# Designing a minibinder against a Clostridium DUF1659 protein

Our target was a DUF1659 domain-containing protein from Clostridium.

Target sequence: MTESILTRLSLEVEYKAGLDKDGKDVFRKFSISNIKEEASDDSIGKLGNAIGSLLDTQIYRVSKATKHEIITF

Starting binder sequence: MKKDLNLIGKLLEELPPPSEIKKQLVLILERFERKIKKFDLSIAKLTRKYIRKIKSVDSKDDQMRHWFEFVDEIN

Structure prediction before any mutation:
């Protein structure tokens, strides 16, 4: 028997941090770890967008990152 | 600015566990201080004052109280 158990939930915000010397986009990421399992996608998204707006960043992507442990009995 | 800070505080009070809140508040304000320092030195100084206040207390309630005091004062 195999089970998958959520062990970590994180908010990740990827944003455009400018251009390099060659004119290519530079992307950076910040994250908030250990978000409660019961947190809604709506609240996680609102938090990521609010932080991005506060810092005047060009948000590329807001993500919910999860880690699962796989257990076999 | 104030609207975003208020929403961030409300969500950080609920989404991470209490043991993570100080770290996240400080990280956000340090990034904000660096940004705003180029445009408004008095707001940057106020931000640094509240970073210090938040670091100096260990309870979630005191940390969040300082955050919302900062939001109120920024007007």
């Amino acid at each position: 028997m195999t089970e998958s158990i959520l062990t970590r939930l994180s908010l990740e915000v990827e944003y455009k941090a400018g251009l390099d010397k060659d004119g290519k986009d530079v992307f950076r990421k910040f994250s908030i770890s250990n978000i409660k399992e019961e947190a809604s996608d709506d609240s996680i998204g609102k938090l990521g967008n609010a932080i991005g707006s506060l810092l005047d960043t060009q948000i590329y992507r807001v993500s919910k990152a999860t880690k699962h442990e796989i257990i076999t009995f | 600015m104030k609207k975003d800070l208020n929403l961030i505080g409300k969500l950080l009070e609920e989404l991470p566990p209490p043991s993570e809140i100080k770290k996240q508040l400080v990280l956000i304000l340090e990034r904000f201080e660096r940004k705003i320092k180029k445009f408004d030195l008095s707001i940057a100084k106020l931000t640094r004052k509240y970073i210090r206040k938040i670091k100096s207390v260990d309870s979630k309630d005191d940390q969040m109280r300082h955050w919302f005091e900062f939001v109120d004062e920024i007007n």

Every structure and every effect on binding described here came from computational prediction, and none was measured in a laboratory.

## 1. Ile8 to Ser and Phe32 to Trp

The first mutant combined Ile8 to Ser with Phe32 to Trp, and predicted binding was diminished. Ile8, in the binder's first helix, had rested against Leu47, Ala50, Ile51 and Leu54, a nonpolar patch on a target helix. The small, polar serine made no lasting contact, while Trp32, in the binder's second helix, still met target Leu54. The binder shifted, and its Asp4 lost target Ser53 and Leu54. Uncovering the patch was the likely cost, although the edits were not separated. The start remained the running best.

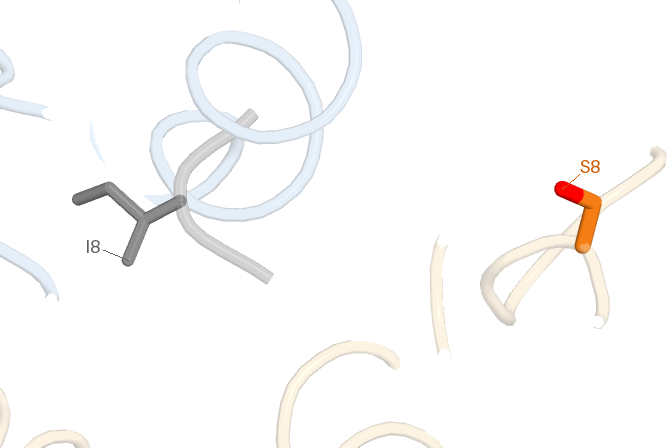
Ile8 to Ser, with the old binder laid onto the new pose, the old side chain gray and the new one orange; target residues, blue in close-ups, were too distant to draw. Throughout, dashed lines are the polar contacts of just the one model drawn; the text goes by what most predictions agree on, which may be fewer bonds.

## 2. Ile28 to Val

Ile28 to Val seemed to help predicted binding. This edit trimmed one carbon from a side chain in the second helix, and valine lay against target Ile51 as isoleucine had. Nearby, binder Gln24 gained a hydrogen bond to the backbone of target Ser33. Perhaps the smaller residue let the helix settle more comfortably. This mutant became the running best.

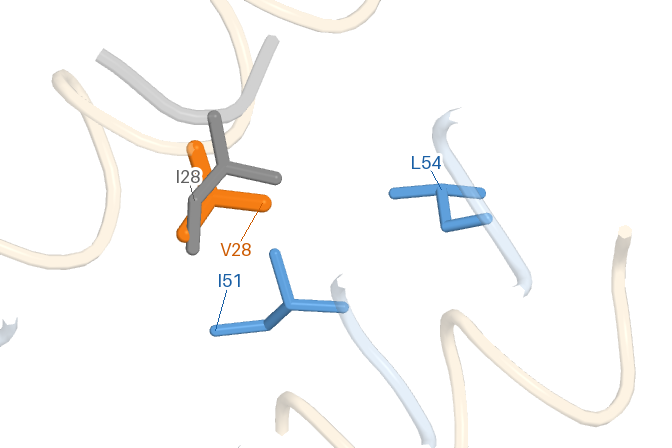
Ile28 to Val, with target Ile51 and Leu54.

## 3. Asp4 to Gly and Arg31 to Asp

With Asp4 to Gly and Arg31 to Asp, the prediction was that binding would be severely compromised. Binder Asp4 had hydrogen bonded to target Ser53 and touched Leu54, whereas glycine only grazed Ala50. In the second helix, Arg31 had lain against target Phe30 and Leu55, which the short aspartate hardly reached. Glycine also tends to destabilize helices, so either edit could have done harm. Neither was kept.

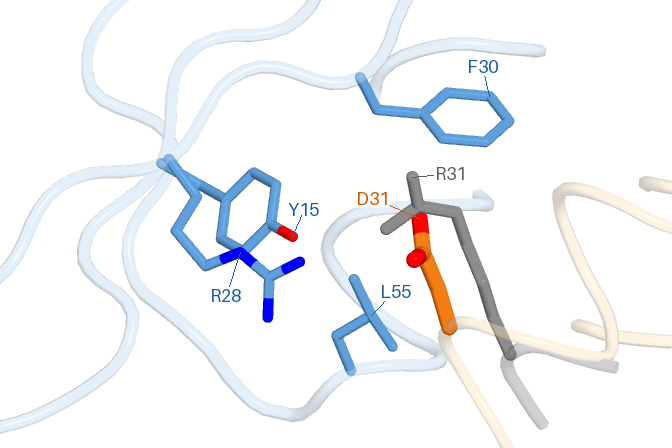
Arg31 to Asp, with target Tyr15, Arg28, Phe30 and Leu55.

## 4. Asp4 to Glu and His66 to Val

Versus the running best, the mutant with Asp4 to Glu and His66 to Val was predicted to bind about equally well. Glutamate retained the charge and stayed against target Ser53 and Leu54, but lost the hydrogen bond to Ser53, suggesting that this bond was dispensable. Position 66, in the binder's fourth helix, had no regular target partner with either residue. The running best stood.

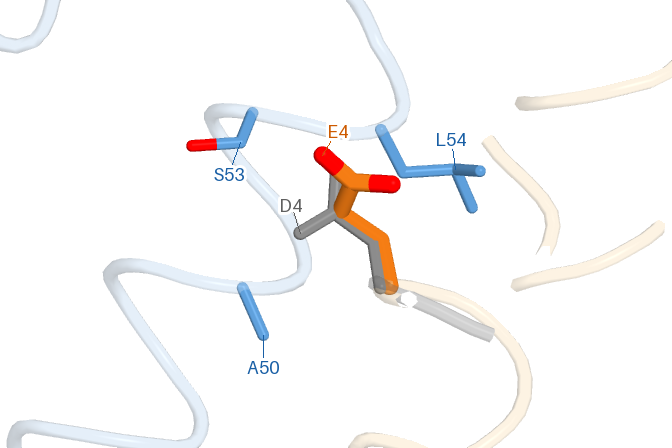
Asp4 to Glu, with target Ala50, Ser53 and Leu54.

## 5. Glu20 to Ser

Glu20 to Ser was expected to leave binding much as it was. Glu20, early in the binder's second helix, had touched and hydrogen bonded to Asn34 in a target loop, and serine scarcely reached that far. Why so little effect? Polar groups can bond to water instead, so the pairing may have offered little net benefit. Glu20 stayed.

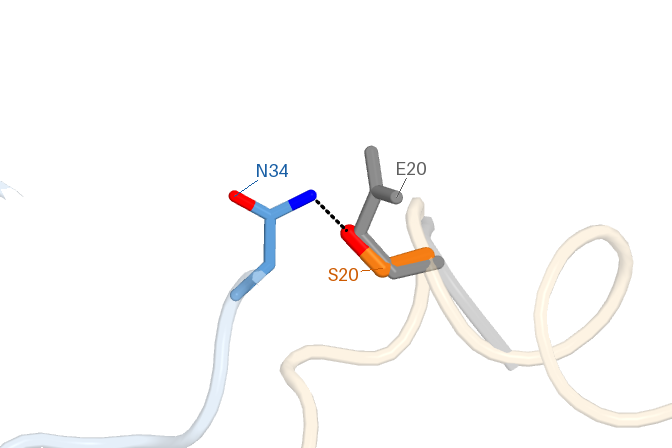
Glu20 to Ser, with target Asn34.

## 6. Pro16 to Leu

Pro16 to Leu left the binder's modelled hold on the target tighter. From the loop after the first helix, proline had only brushed target Asn34, Ile35 and Lys36. Leucine settled against Ile35, a nonpolar pairing that plausibly explained the gain. Binder Glu14 also picked up a hydrogen bond to target Ser43 and a backbone hydrogen bond to Lys36, although binder Gln24 lost its bond to target Ser33. Leu16 joined Val28 in the running best.

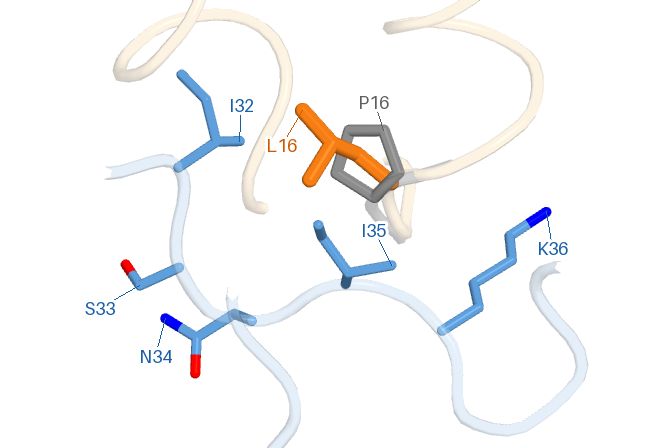
Pro16 to Leu, with the target stretch from Ile32 to Lys36.

## 7. Leu7 to Val and Ile8 to Leu

Next came Leu7 to Val with Ile8 to Leu, and computed binding was reduced. Valine nearly lost the contact that binder Leu7 had made with target Ala50. Leucine at position 8 kept target Ala50 and Ile51 but let go of Leu47 and Leu54, and binder Leu11 and Glu14 both lost target Ser43. Notice that both edits preserved nonpolar character, so shape probably mattered at one or both positions. The pair was dropped.

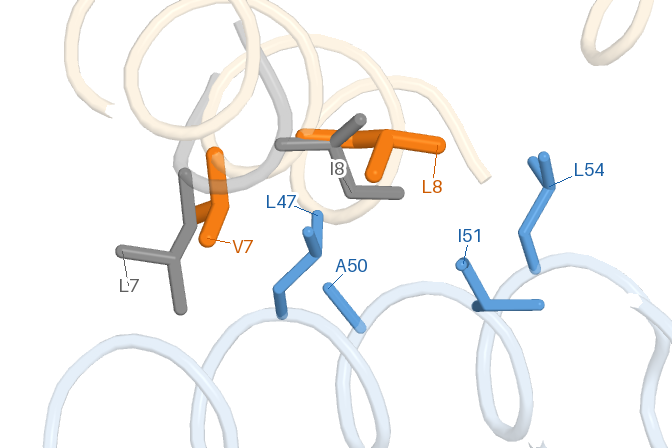
Leu7 to Val and Ile8 to Leu, with target Leu47, Ala50, Ile51 and Leu54.

## 8. Gln24 to Val

Gln24 to Val seemed not to matter for predicted binding. Either side chain reached from the second helix to Ile32 on a target strand, and in the mutant binder Leu27 also met target Phe30. The carbon portion of glutamine apparently served about as well as a fully nonpolar residue. The edit was not carried forward.

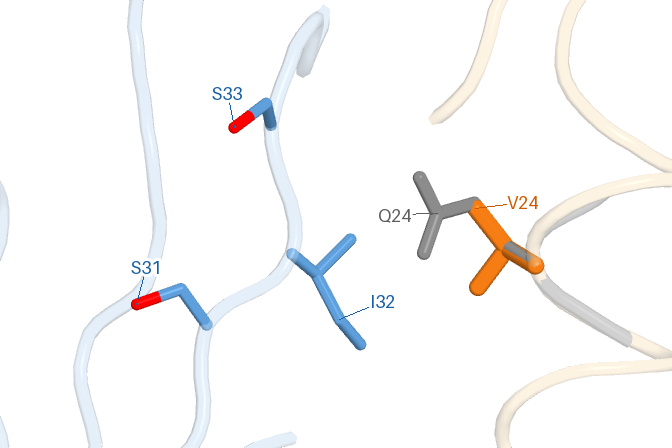
Gln24 to Val, with target Ser31, Ile32 and Ser33.

## 9. Ile8 to Phe and Leu16 to Arg

Were Ile8 to Phe and Leu16 to Arg made together, the prediction said, binding would suffer greatly. Binder Ile8 had covered the target's helical patch, and binder Leu16 had met target Ile35. The mutant could not be placed reliably on the target, so we had no new contacts to interpret. A bulky ring in the patch and a charge beside Ile35 were both plausible problems. Both edits were discarded.

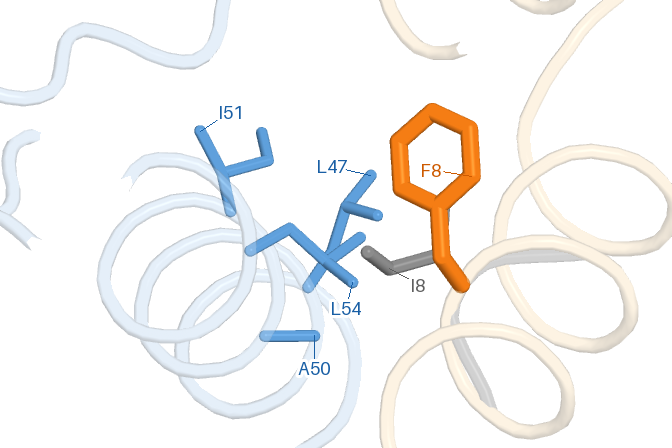
Ile8 to Phe, with target Leu47, Ala50, Ile51 and Leu54.

## 10. Glu14 to Ala

Beside the running best, the Glu14 to Ala mutant was modelled as a roughly equal binder. This position, late in the first helix, lost its hydrogen bond to target Ser43, and binder Leu11 lost touch with that serine too. The backbone hydrogen bond to target Lys36 survived, as it needed no particular side chain. Glutamate appeared to add little, but it stayed in the running best.

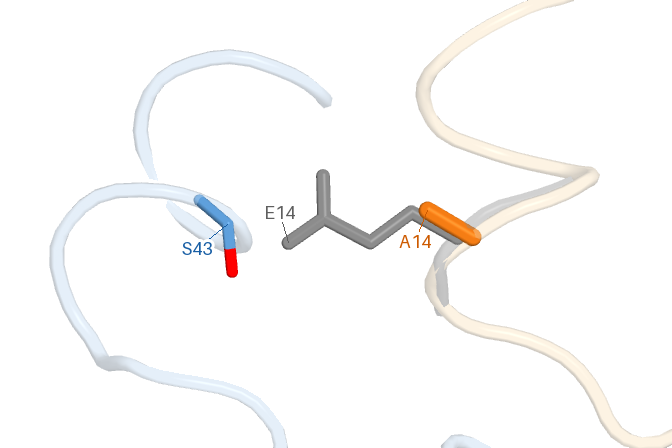
Glu14 to Ala, with target Ser43.

## 11. Leu27 to His and Lys35 to Tyr

Leu27 to His with Lys35 to Tyr was expected to improve binding. Both sat in the binder's second helix. Leu27 had lacked a consistent partner, whereas histidine lay against target Phe30 and hydrogen bonded to the backbone of Ser31. Binder Lys35 had touched target Leu55 and bonded to its backbone; tyrosine gave up that bond but covered both Leu55 and Asp56. Either ring may have helped by offering a broader surface, and both entered the running best.

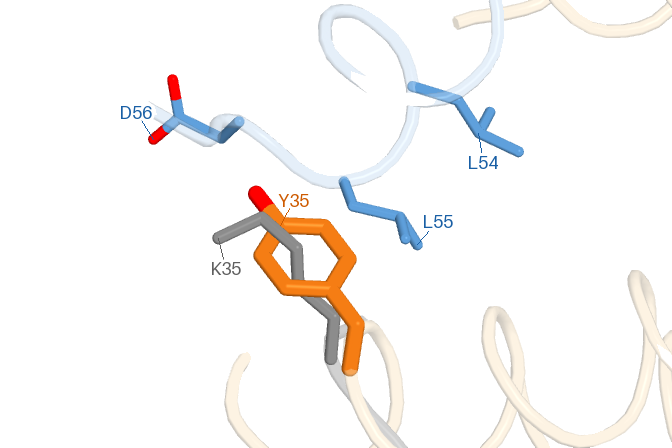
Lys35 to Tyr, with target Leu54, Leu55 and Asp56.

## 12. Asn6 to Leu and Lys22 to Glu

Asn6 to Leu and Lys22 to Glu left the predicted hold about as it was. These positions, in the binder's first and second helices, made no sustained contact with the target before or after. That was presumably why even a charge reversal passed unnoticed. Neither edit was retained.

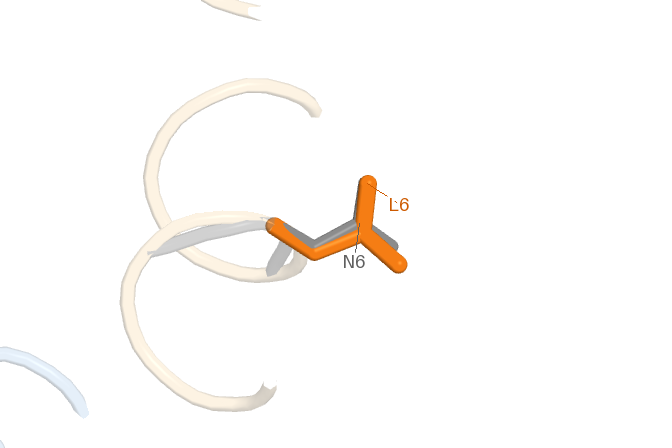
Asn6 to Leu, with no target residue near enough to draw.

## 13. Asp4 to Ser and Glu14 to Leu

Here the edits were Asp4 to Ser and Glu14 to Leu, and computed binding was essentially unaffected. Serine still touched target Leu54, but lost aspartate's hydrogen bonds to Ser53 and the Leu54 backbone. Leucine kept the backbone bond to target Lys36 and lost the bond to Ser43. Once again, side-chain hydrogen bonds at the ends of the first helix looked expendable. The running best was unchanged.

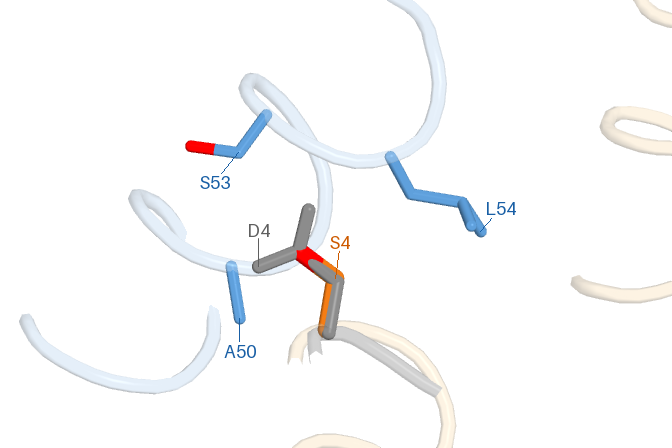
Asp4 to Ser, with target Ala50, Ser53 and Leu54.

## 14. Leu7 to Met

Leu7 to Met appeared to make little difference to modelled binding. Methionine, flexible and nonpolar, covered target Ala50 from the first helix as leucine had. Recall that valine hardly reached that residue in mutant 7, so length may have been what this contact required. Leu7 stayed.

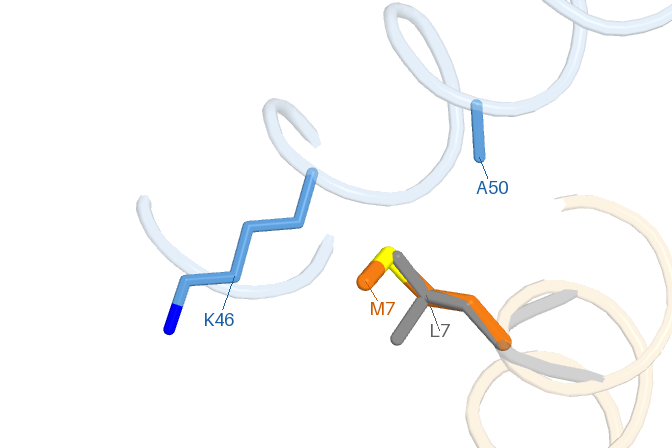
Leu7 to Met, with target Lys46 and Ala50.

## 15. Ile8 to Trp

If Ile8 to Trp were made, binding would be badly compromised, according to the prediction. Tryptophan kept target Leu47, Ala50 and Ile51 but lost Leu54. Binder Asp4 also came off target Leu54, and binder Leu7 off target Ala50, as though the large ring had wedged the helices apart. New contacts elsewhere, including a hydrogen bond from binder Tyr35 to target Asp56, did not compensate. With just one edit, we could attribute this loss to position 8, and isoleucine was retained.

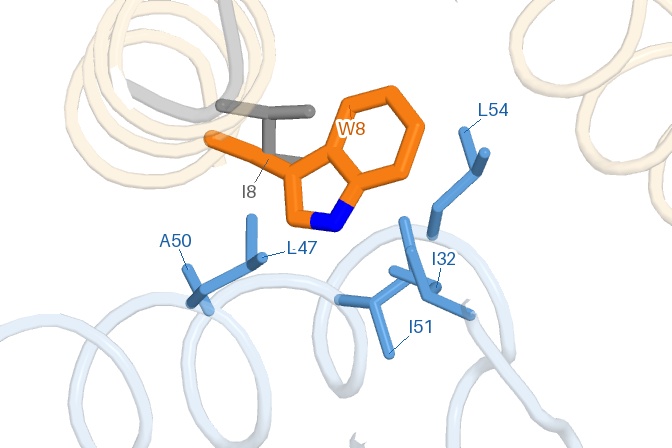
Ile8 to Trp, with target Ile32, Leu47, Ala50, Ile51 and Leu54.

## 16. Tyr35 to Leu

Compared with the running best, the Tyr35 to Leu mutant was predicted to be about as good a binder. Leucine kept tyrosine's contact with target Leu55 and lost the one with Asp56. An aromatic ring therefore seemed unnecessary here. That hinted at a role for binder His27 in mutant 11, although tyrosine and leucine might both simply have suited this spot better than lysine. Tyr35 stayed.

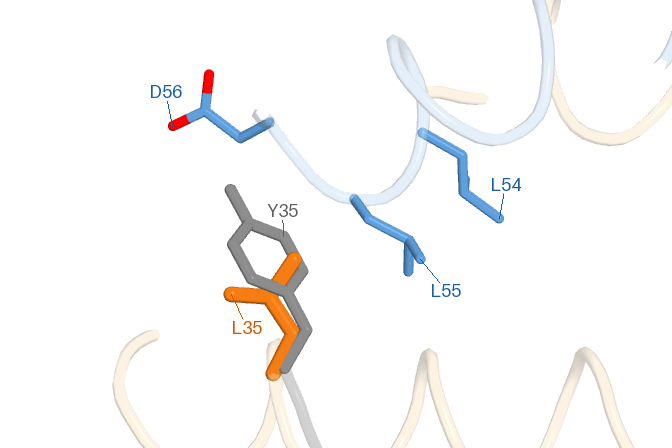
Tyr35 to Leu, with target Leu54, Leu55 and Asp56.

## 17. Leu5 to Phe and Ile8 to Gln

Leu5 to Phe with Ile8 to Gln was expected to weaken binding sharply. Phenylalanine preserved leucine's contact with target Leu54, but glutamine kept only Leu47 and Ile51 of the target patch. Along the same binder helix, Leu7 lost target Ala50 and Asp4 lost its bond to the target's Leu54 backbone. Burying a polar amide among nonpolar side chains was the likely problem, though Phe5 could have contributed. Neither edit was kept.

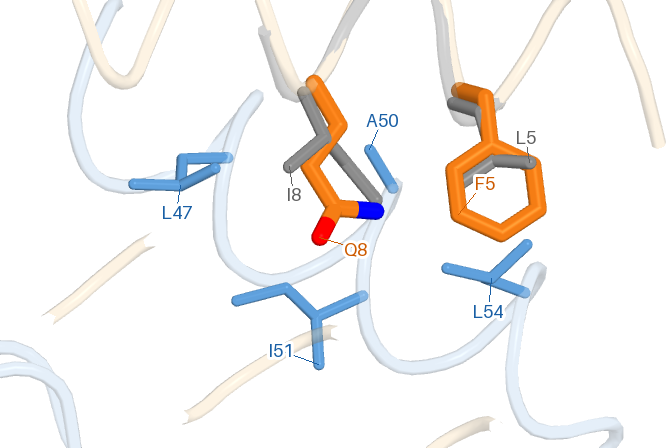
Leu5 to Phe and Ile8 to Gln, with target Leu47, Ala50, Ile51 and Leu54.

## The overall best and what the target wanted

The overall best was mutant 11, carrying Pro16 to Leu, Leu27 to His, Ile28 to Val and Lys35 to Tyr. It was predicted to bind far better than the start, with a confidently modelled interface.

Final binder sequence: MKKDLNLIGKLLEELLPPSEIKKQLVHVLERFERYIKKFDLSIAKLTRKYIRKIKSVDSKDDQMRHWFEFVDEIN

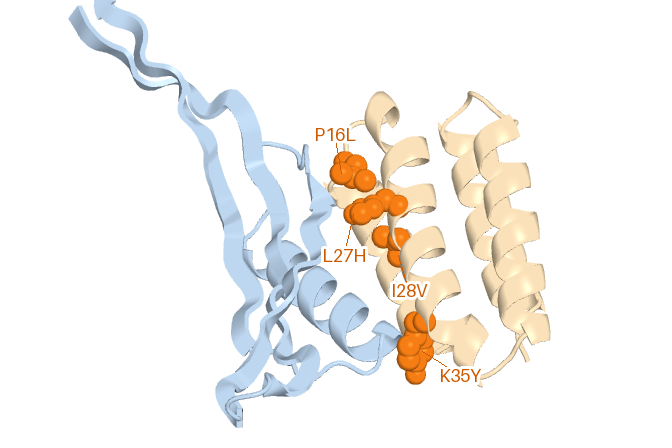
The whole final complex, with the target pale blue, the binder pale orange and the side chains that differed from the start as orange spheres.

So what did the predictions favor? Above all, they favored a well-fitted nonpolar face on the binder's first helix, with Ile8 against target Leu47, Ala50, Ile51 and Leu54. Every mutant that replaced it fared worse, although only tryptophan was tried alone. Binder leucines 5, 7, 11, 12 and 15 completed that face, with methionine acceptable at 7. Just beyond, the backbone at binder positions 14 and 15 bonded to target Lys36, and leucine was preferred to proline at 16, beside target Ile35.

On the second helix, they favored valine over isoleucine at 28, and His27 against target Phe30 and Ser31 together with tyrosine or leucine at 35 against target Leu55. The binder's long Arg31 spanned target Phe30 and Leu55, while its Phe32 covered target Leu54 and Leu55. Side-chain hydrogen bonds from binder positions 4, 14 and 20 seemed optional.

The predictions argued against bulky or polar residues at position 8, and for caution even with leucine there. They also disfavored mutants carrying Gly4 with Asp31, or carrying Val7 or Arg16, none of which was tested alone. What this target appeared to want most was nonpolar side chains shaped to fit its surface, supported by hydrogen bonds involving the backbone.